Designing a minibinder against L-2-amino-thiazoline-4-carboxylic acid hydrolase

Target sequence: MKDDALRTELEGANANRAVLYYLIFVEVRNALGEDRAIEIMKRAIYQRGSETSLPIKQFSPNRIRELGEYHVKHSAGGGKLFNPEIQRLDDSAFEVLNTTCPLKQAWIDYGLTDAEVALMCDIGSAIDYGKFEGAGFTFEVDTWKPGKRGCCTLKAYAATRSEDAH

Starting binder: RRRFRRFDRLREFLEENYRRFRKIEQLLRESGDEEDEEILEEVQETFQAFLTVARRAIREIER

The two are predicted to dock like this:
């Protein structure tokens, strides 16, 4: 019962953050235009993501299986906020689908169109770029778009470095 | 240039968010459970993520 109450407040905090992101985005867009607003939002969110890299840096750059196991184990709210579903986990790649997303749901509930929700998911994904790239992994995200099941798919890869140094 | 008066609703919403944060801290202090302490950190992270975005946005609009 207490765990449910705390999870509810955590979900609310994430939903509030999502709505505030959108309201800020709208103000920046009105002041500076959409392309500039996207850039500003992504840079700030990326920065915050990079500030959270330290716990996974221990697995960088190629301990991908351990990275993936750690990520799923420490998913927010004991895994109940994003309900991650592993799509691939081996020595070279970790791919996980967030089957739910409190931010996406908050944007839907706030009344954003599908195009707006997709844009906000793209902007919000900068936090994962910051976190994983900040730790030294190769990373990409397949963000939510209308018709995609769940929400975003995070993809982290091992990288071979020595040839690239030349 | 945008004026902070347009953010009056935002300020009220942030104050409500702060009261929520205080309530969560009280609940967690009474618990003492390690899992509950992780939830506090997660809530703090959501607030920090917002502050980072808000600070950047204000600076860019005021340039």
């Amino acid at each position: 019962m207490k765990d449910d109450a705390l999870r509810t407040e955590l979900e609310g905090a994430n939903a509030n953050r999502a709505v505030l992101y959108y309201l800020i985005f709208v103000e920046v867009r009105n002041a500076l235009g959409e392309d500039r607003a996207i850039e500003i939002m992504k840079r700030a969110i990326y920065q915050r993501g990079s500030e959270t890299s330290l716990p996974i840096k221990q697995f960088s750059p190629n301990r991908i299986r351990e990275l993936g196991e750690y990520h799923v184990k420490h998913s927010a709210g004991g895994g109940k906020l994003f309900n991650p579903e592993i799509q691939r986990l081996d020595d070279s790649a970790f791919e996980v689908l967030n089957t739910t997303c409190p931010l996406k749901q908050a944007w839907i509930d706030y009344g954003l169109t599908d195009a707006e929700v997709a844009l906000m998911c793209d902007i919000g994904s900068a936090i994962d770029y910051g976190k994983f790239e900040g730790a030294g992994f190769t990373f990409e995200v397949d963000t939510w778009k209308p018709g995609k099941r769940g929400c975003c798919t995070l993809k982290a890869y091992a990288a071979t470095r020595s040839e690239d140094a030349h | 240039r945008r004026r902070f008066r347009r953010f009056d609703r935002l300020r009220e919403f942030l104050e409500e968010n702060y009261r929520r944060f205080r309530k969560i801290e009280q609940l967690l202090r009474e618990s003492g459970d390690e899992e509950d302490e992780e939830i506090l950190e997660e809530v703090q992270e959501t607030f920090q993520a917002f502050l980072t975005v808000a600070r950047r946005a204000i600076r860019e609009i005021e340039r």

All structures and binding changes here are computed predictions, not laboratory measurements.

Each mutant is built on and compared with the reference, the best design so far. The first combines F13Y and V53E. Binder Phe13 rests on target Asn16 and Leu20, and binder Val53 sits among target Tyr21, Ile24, Met41, Ala44 and Ile45. Is the pair expected to enhance or reduce affinity?

Result: Expected to reduce it. No reliable bound structure emerges. A charge in Val53's greasy surroundings is a plausible cause, but the tyrosine may contribute.

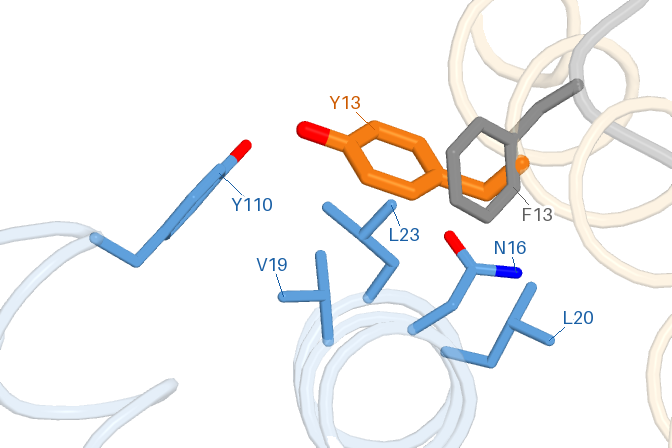
F13Y beside target Asn16, Val19, Leu20, Leu23 and Tyr110, with the old side chain gray, the new one orange and target residues blue. In every panel, a dashed line is a polar contact in that particular model; a bond that most other predictions lack is treated as absent in the text.

Binder Arg6, in the opening loop, forms a salt bridge with target Glu27. Binder Glu60 forms one with target Arg36 and also touches Ile40. Are R6N and E60V together likely to strengthen binding?

Result: No, they probably weaken it greatly, leaving the binder's placement uncertain. Both charge pairs are removed at once, so neither substitution can be singled out.

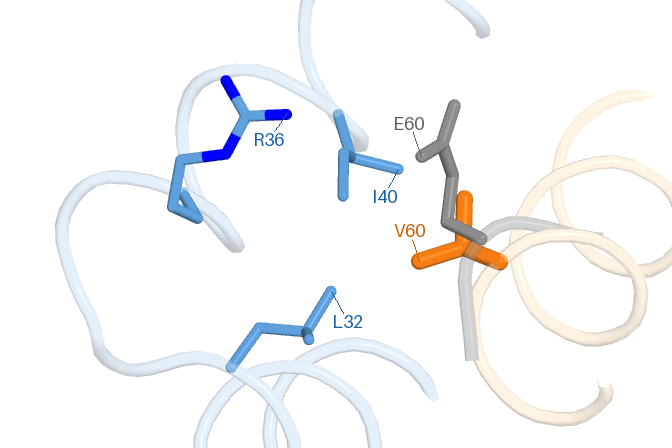
E60V with target Leu32, Arg36 and Ile40.

Binder Glu42, in the second helix, lies against target Leu10 and Ala76 and hydrogen-bonds to the Gly77 backbone. Would E42M likely compromise the binder's hold?

Result: Yes, likely severely. The complex cannot be modelled with confidence. Methionine is similar in length but a poor hydrogen-bond partner, which suggests that the polar link to the target loop matters.

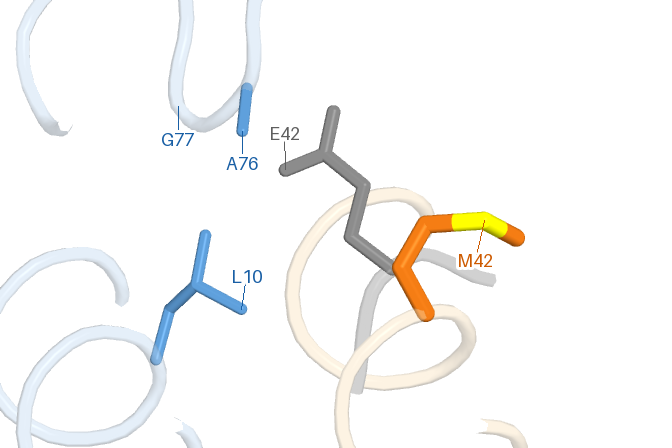
E42M, overlaid on the earlier design's pose, with target Leu10, Ala76 and Gly77.

Binder Glu35, in the connecting loop, has no consistent target partner, while binder Ile61 covers target Val28 and Ala31. For E35R with I61S, is the prediction gain, loss or wash?

Result: A predicted loss, with no dependable binding geometry. Serine may be too small and polar for that hydrophobic patch, although the charge reversal could also matter.

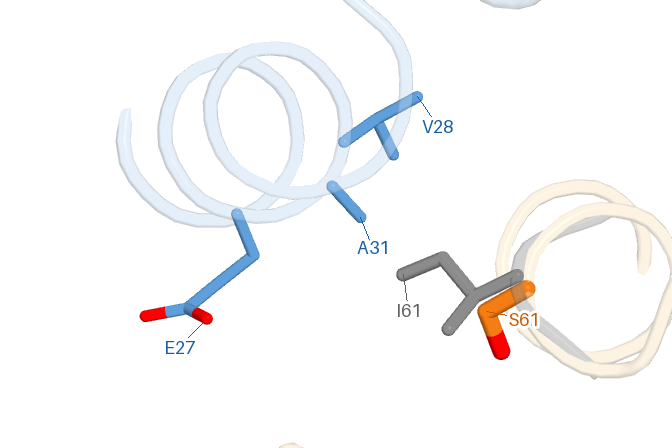
I61S with target Glu27, Val28 and Ala31.

The next mutant pairs E42F with A49M. Binder Glu42 meets target Leu10, Ala76 and Gly77, and binder Ala49 only grazes target Arg17, Tyr21 and Arg48. What would you expect this to do to binding, if anything?

Result: Probably weaken it sharply. The binder finds no convincing position. This fits a need for Glu42's hydrogen bond, though added bulk at 49 may share the blame.

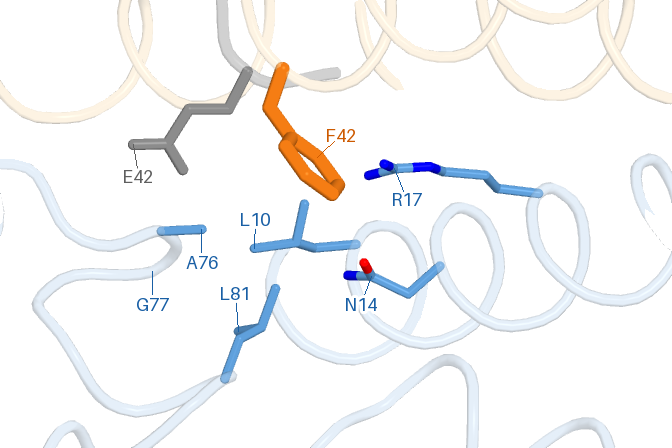
E42F with target Leu10, Asn14, Arg17, Ala76, Gly77 and Leu81.

Binder Ala57 lightly brushes target Ile24, Val28 and Ile40. Is A57R expected to raise or lower affinity?

Result: Expected to lower it greatly, with no trustworthy complex. A long, charged side chain presumably cannot fit against this nonpolar surface.

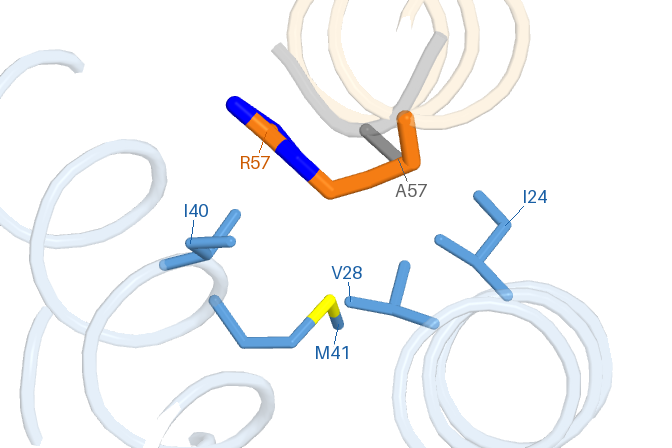
A57R with target Ile24, Val28, Ile40 and Met41.

Binder Ala49 sits just within reach of target Arg17, Tyr21 and Arg48. Is A49Y likely to strengthen binding?

Result: No, it probably weakens it, and the bound arrangement becomes uncertain. Slight contact need not mean spare room: the ring may push the helix away from the target.

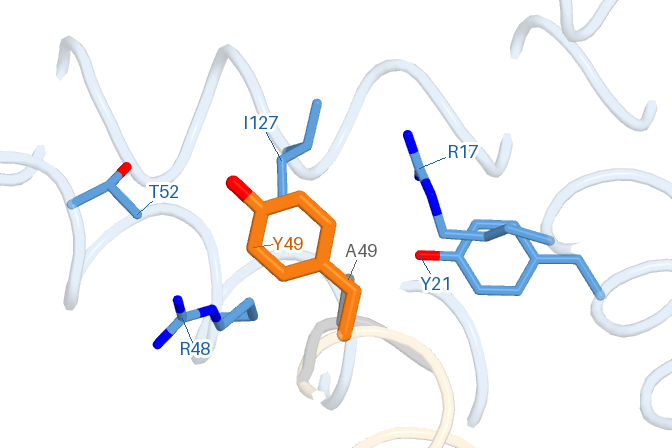
A49Y with target Arg17, Tyr21, Arg48, Thr52 and Ile127.

Binder Ile61, near the end of the second helix, leans on target Val28 and Ala31. Would I61V likely loosen the hold?

Result: Unlikely; the hold probably stays about the same. Valine reaches the same residues, so a smaller branched hydrophobe seems sufficient. The reference keeps isoleucine.

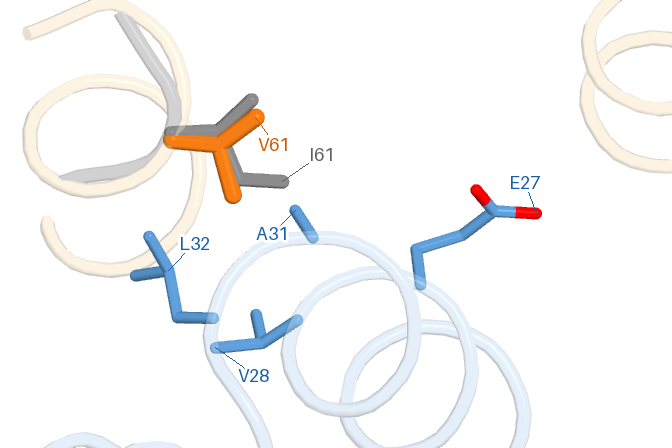
I61V with target Glu27, Val28, Ala31 and Leu32.

Binder Asn17, in the first helix, hydrogen-bonds to target Asn16. What is the forecast for N17E: gain, loss or wash?

Result: A predicted gain, and this mutant becomes the reference. Glu17 keeps the hydrogen bond and adds contact with target Ala13, while binder Arg20 gains a hydrogen bond to the target's Gly12 backbone. The longer side chain may help the helix settle.

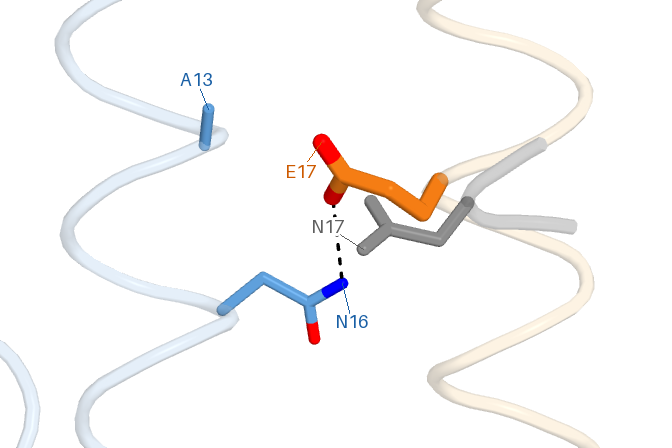
N17E with target Ala13 and Asn16.

Binder Val43 nestles against target Leu10 and Ala13. How would you expect V43E to affect binding?

Result: Probably weaken it greatly. No credible bound structure is found. In this reference, a carboxylate may be hard to accommodate beside those nonpolar residues.

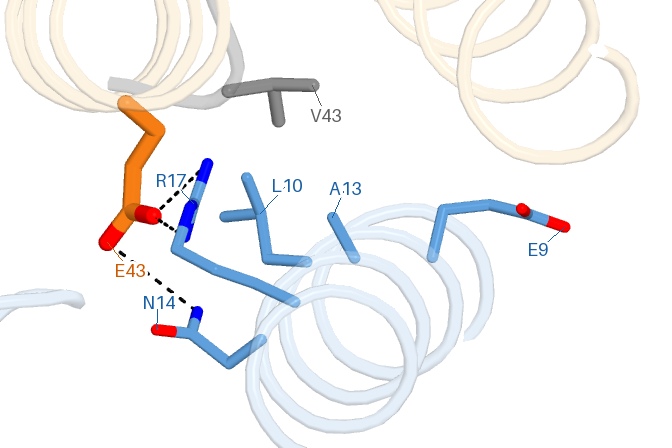
V43E with target Glu9, Leu10, Ala13, Asn14 and Arg17.

Binder Glu45 now makes only glancing contact with target Arg48, as does binder Thr46 with target Ala13, Asn14 and Arg17. Are E45S and T46V expected to enhance or reduce affinity?

Result: Expected to do neither. Ser45 hydrogen-bonds to Arg48 and Val46 sits more snugly on threonine's neighbours, yet these contacts bring no clear benefit. The reference stands.

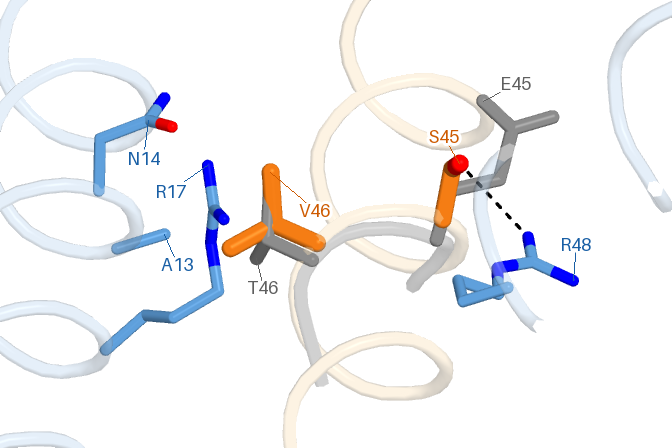
E45S and T46V with target Ala13, Asn14, Arg17 and Arg48.

Now V43E is combined with F50M. Binder Val43 touches target Leu10 and Ala13, and binder Phe50 lies across target Arg17, Leu20 and Ile24. Is this pair likely to strengthen binding?

Result: Yes, likely, and both substitutions enter the reference. Glu43 only skims its neighbours, and Met50 retains Arg17 and Leu20 but lets go of Ile24. Binder Leu10 gains contact with target Leu20, and binder Thr46 with target Ala13. Since V43E alone fared so poorly, flexible methionine may allow a shift that accommodates the glutamate, but F50M is not tested alone.

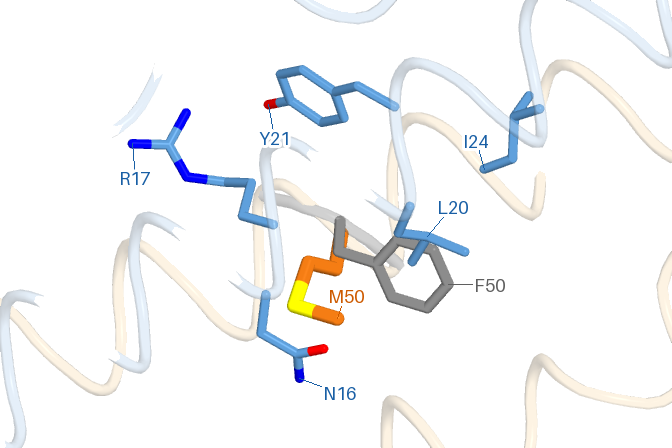
F50M with target Asn16, Arg17, Leu20, Tyr21 and Ile24.

Binder Arg6 rests against target Glu27 and forms a salt bridge with it. Would R6D likely compromise the hold?

Result: Unlikely; the hold would probably tighten, and this becomes the reference. Despite the like charges, Asp6 hydrogen-bonds to Glu27 through its backbone. Binder Phe4 now meets Glu27 too, and binder Arg2 reaches target Ala31 and Leu32. A better-seated loop apparently outweighs the lost salt bridge.

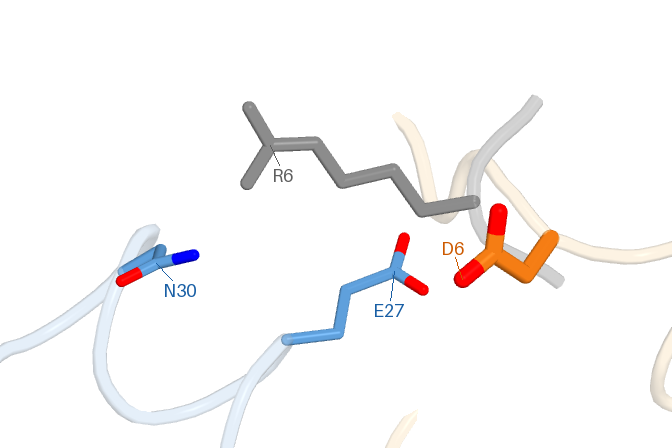
R6D with target Glu27 and Asn30.

Binder Arg20 lies along target Glu9, Gly12 and Ala13, engaging Glu9 through a salt bridge and a backbone hydrogen bond. Binder Glu38 barely reaches target His74. Are R20Q and E38Q a predicted gain, loss or wash?

Result: A large predicted loss. Gln20 has no lasting target contact, while Gln38 still grazes His74. The opening loop loses several contacts, and new ones, including a salt bridge from binder Asp36 to target Lys2, do not compensate. Losing the arginine anchor is the likelier cause, though it is not isolated.

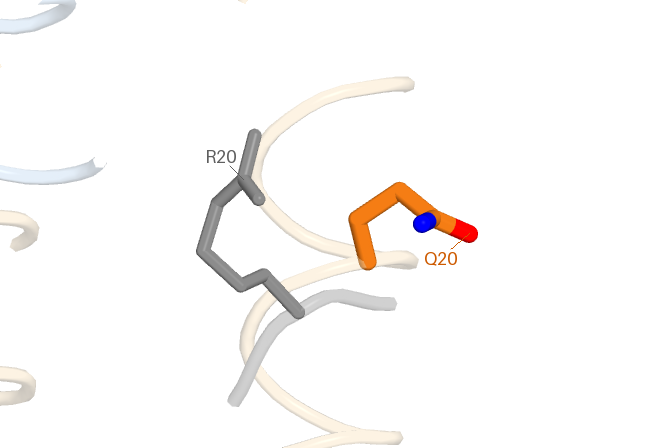
R20Q, with the old binder overlaid on the new pose and no target residue near enough to draw.

Binder Arg2 rests on target Ala31 and Leu32, and binder Arg3 brushes target Glu27. What would you expect R2K with R3Y to do to binding?

Result: Probably weaken it. Neither new residue holds a contact. Binder Arg5 and Asp6 lose their backbone hydrogen bonds to Glu27, and binder Arg9 leaves target Leu23. One or both arginines may help position the loop.

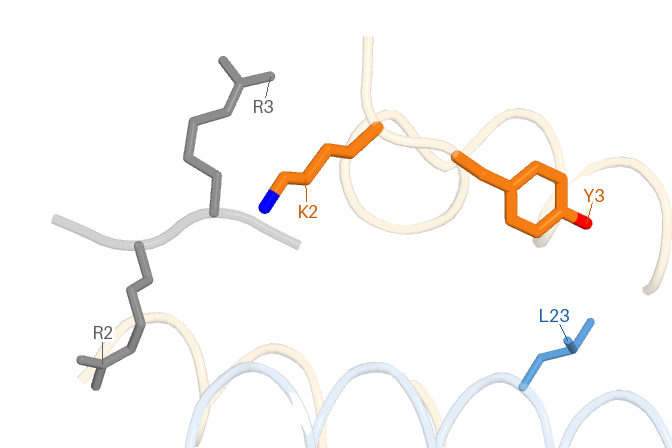
R2K and R3Y near target Leu23, with the old binder overlaid on the new pose.

In the current reference, binder Glu45 skims target Arg48 and Thr52, and binder Thr46 sits on target Ala13 and Arg17. Are E45S and T46V expected to enhance or reduce affinity here?

Result: Expected to enhance it, and both are kept. Ser45 hydrogen-bonds to Arg48, and Val46 offers a fully nonpolar side chain to threonine's partners. The same pair was neutral earlier with similar contacts, so its value seems to depend on the intervening substitutions in a way the contacts do not explain.

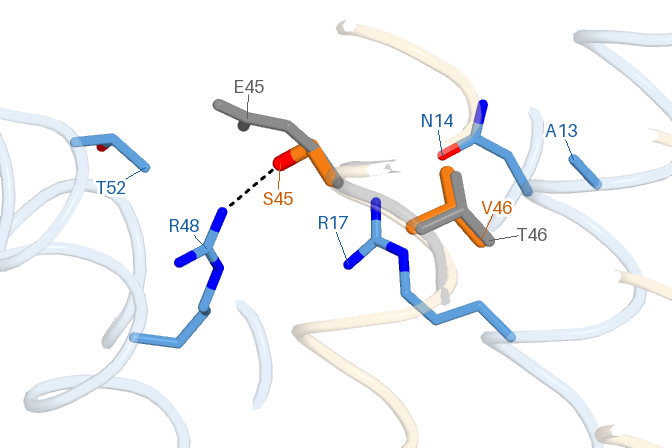
E45S and T46V with target Ala13, Asn14, Arg17, Arg48 and Thr52.

This mutant is the best overall, carrying R6D, N17E, V43E, E45S, T46V and F50M. Its interface is modelled confidently, and it is predicted to bind far better than the start.

Final binder: RRRFRDFDRLREFLEEEYRRFRKIEQLLRESGDEEDEEILEEEQSVFQAMLTVARRAIREIER

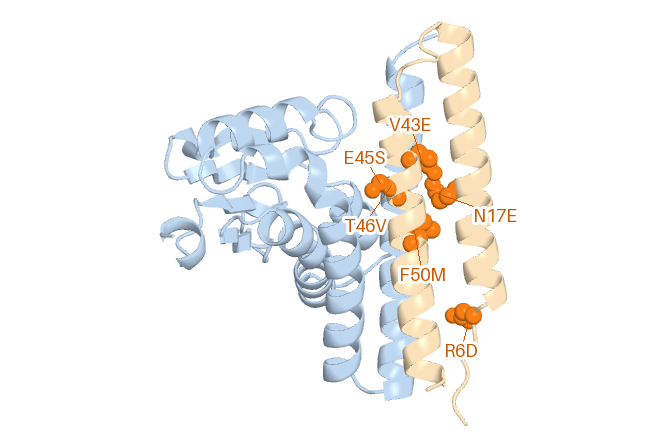
The final complex, with the target pale blue, the binder pale orange and side chains that differ from the start as orange spheres.

Against this target, the predictions favor two helices with nonpolar contacts framed by polar anchors. On the binder, that means Phe13 and Met50 over target Leu20, Val53 in the hydrophobic patch around target Ile24, isoleucine or valine at 61, and small residues at 49 and 57. The apparent anchors are binder Glu17 to target Asn16, Arg20 to target Glu9, Glu42 to the target's Gly77 backbone, and Glu60 to target Arg36. The opening loop fares best with Asp6 and its arginines at 2 and 3.

The predictions discourage bulk at binder positions 49 and 57, a hydrophobe at 42 and, less certainly, polar residues at 53 or 61. Glu43 is favored only alongside Met50, and Ser45 with Val46 only in the later reference, so each substitution is best judged in the design that will carry it.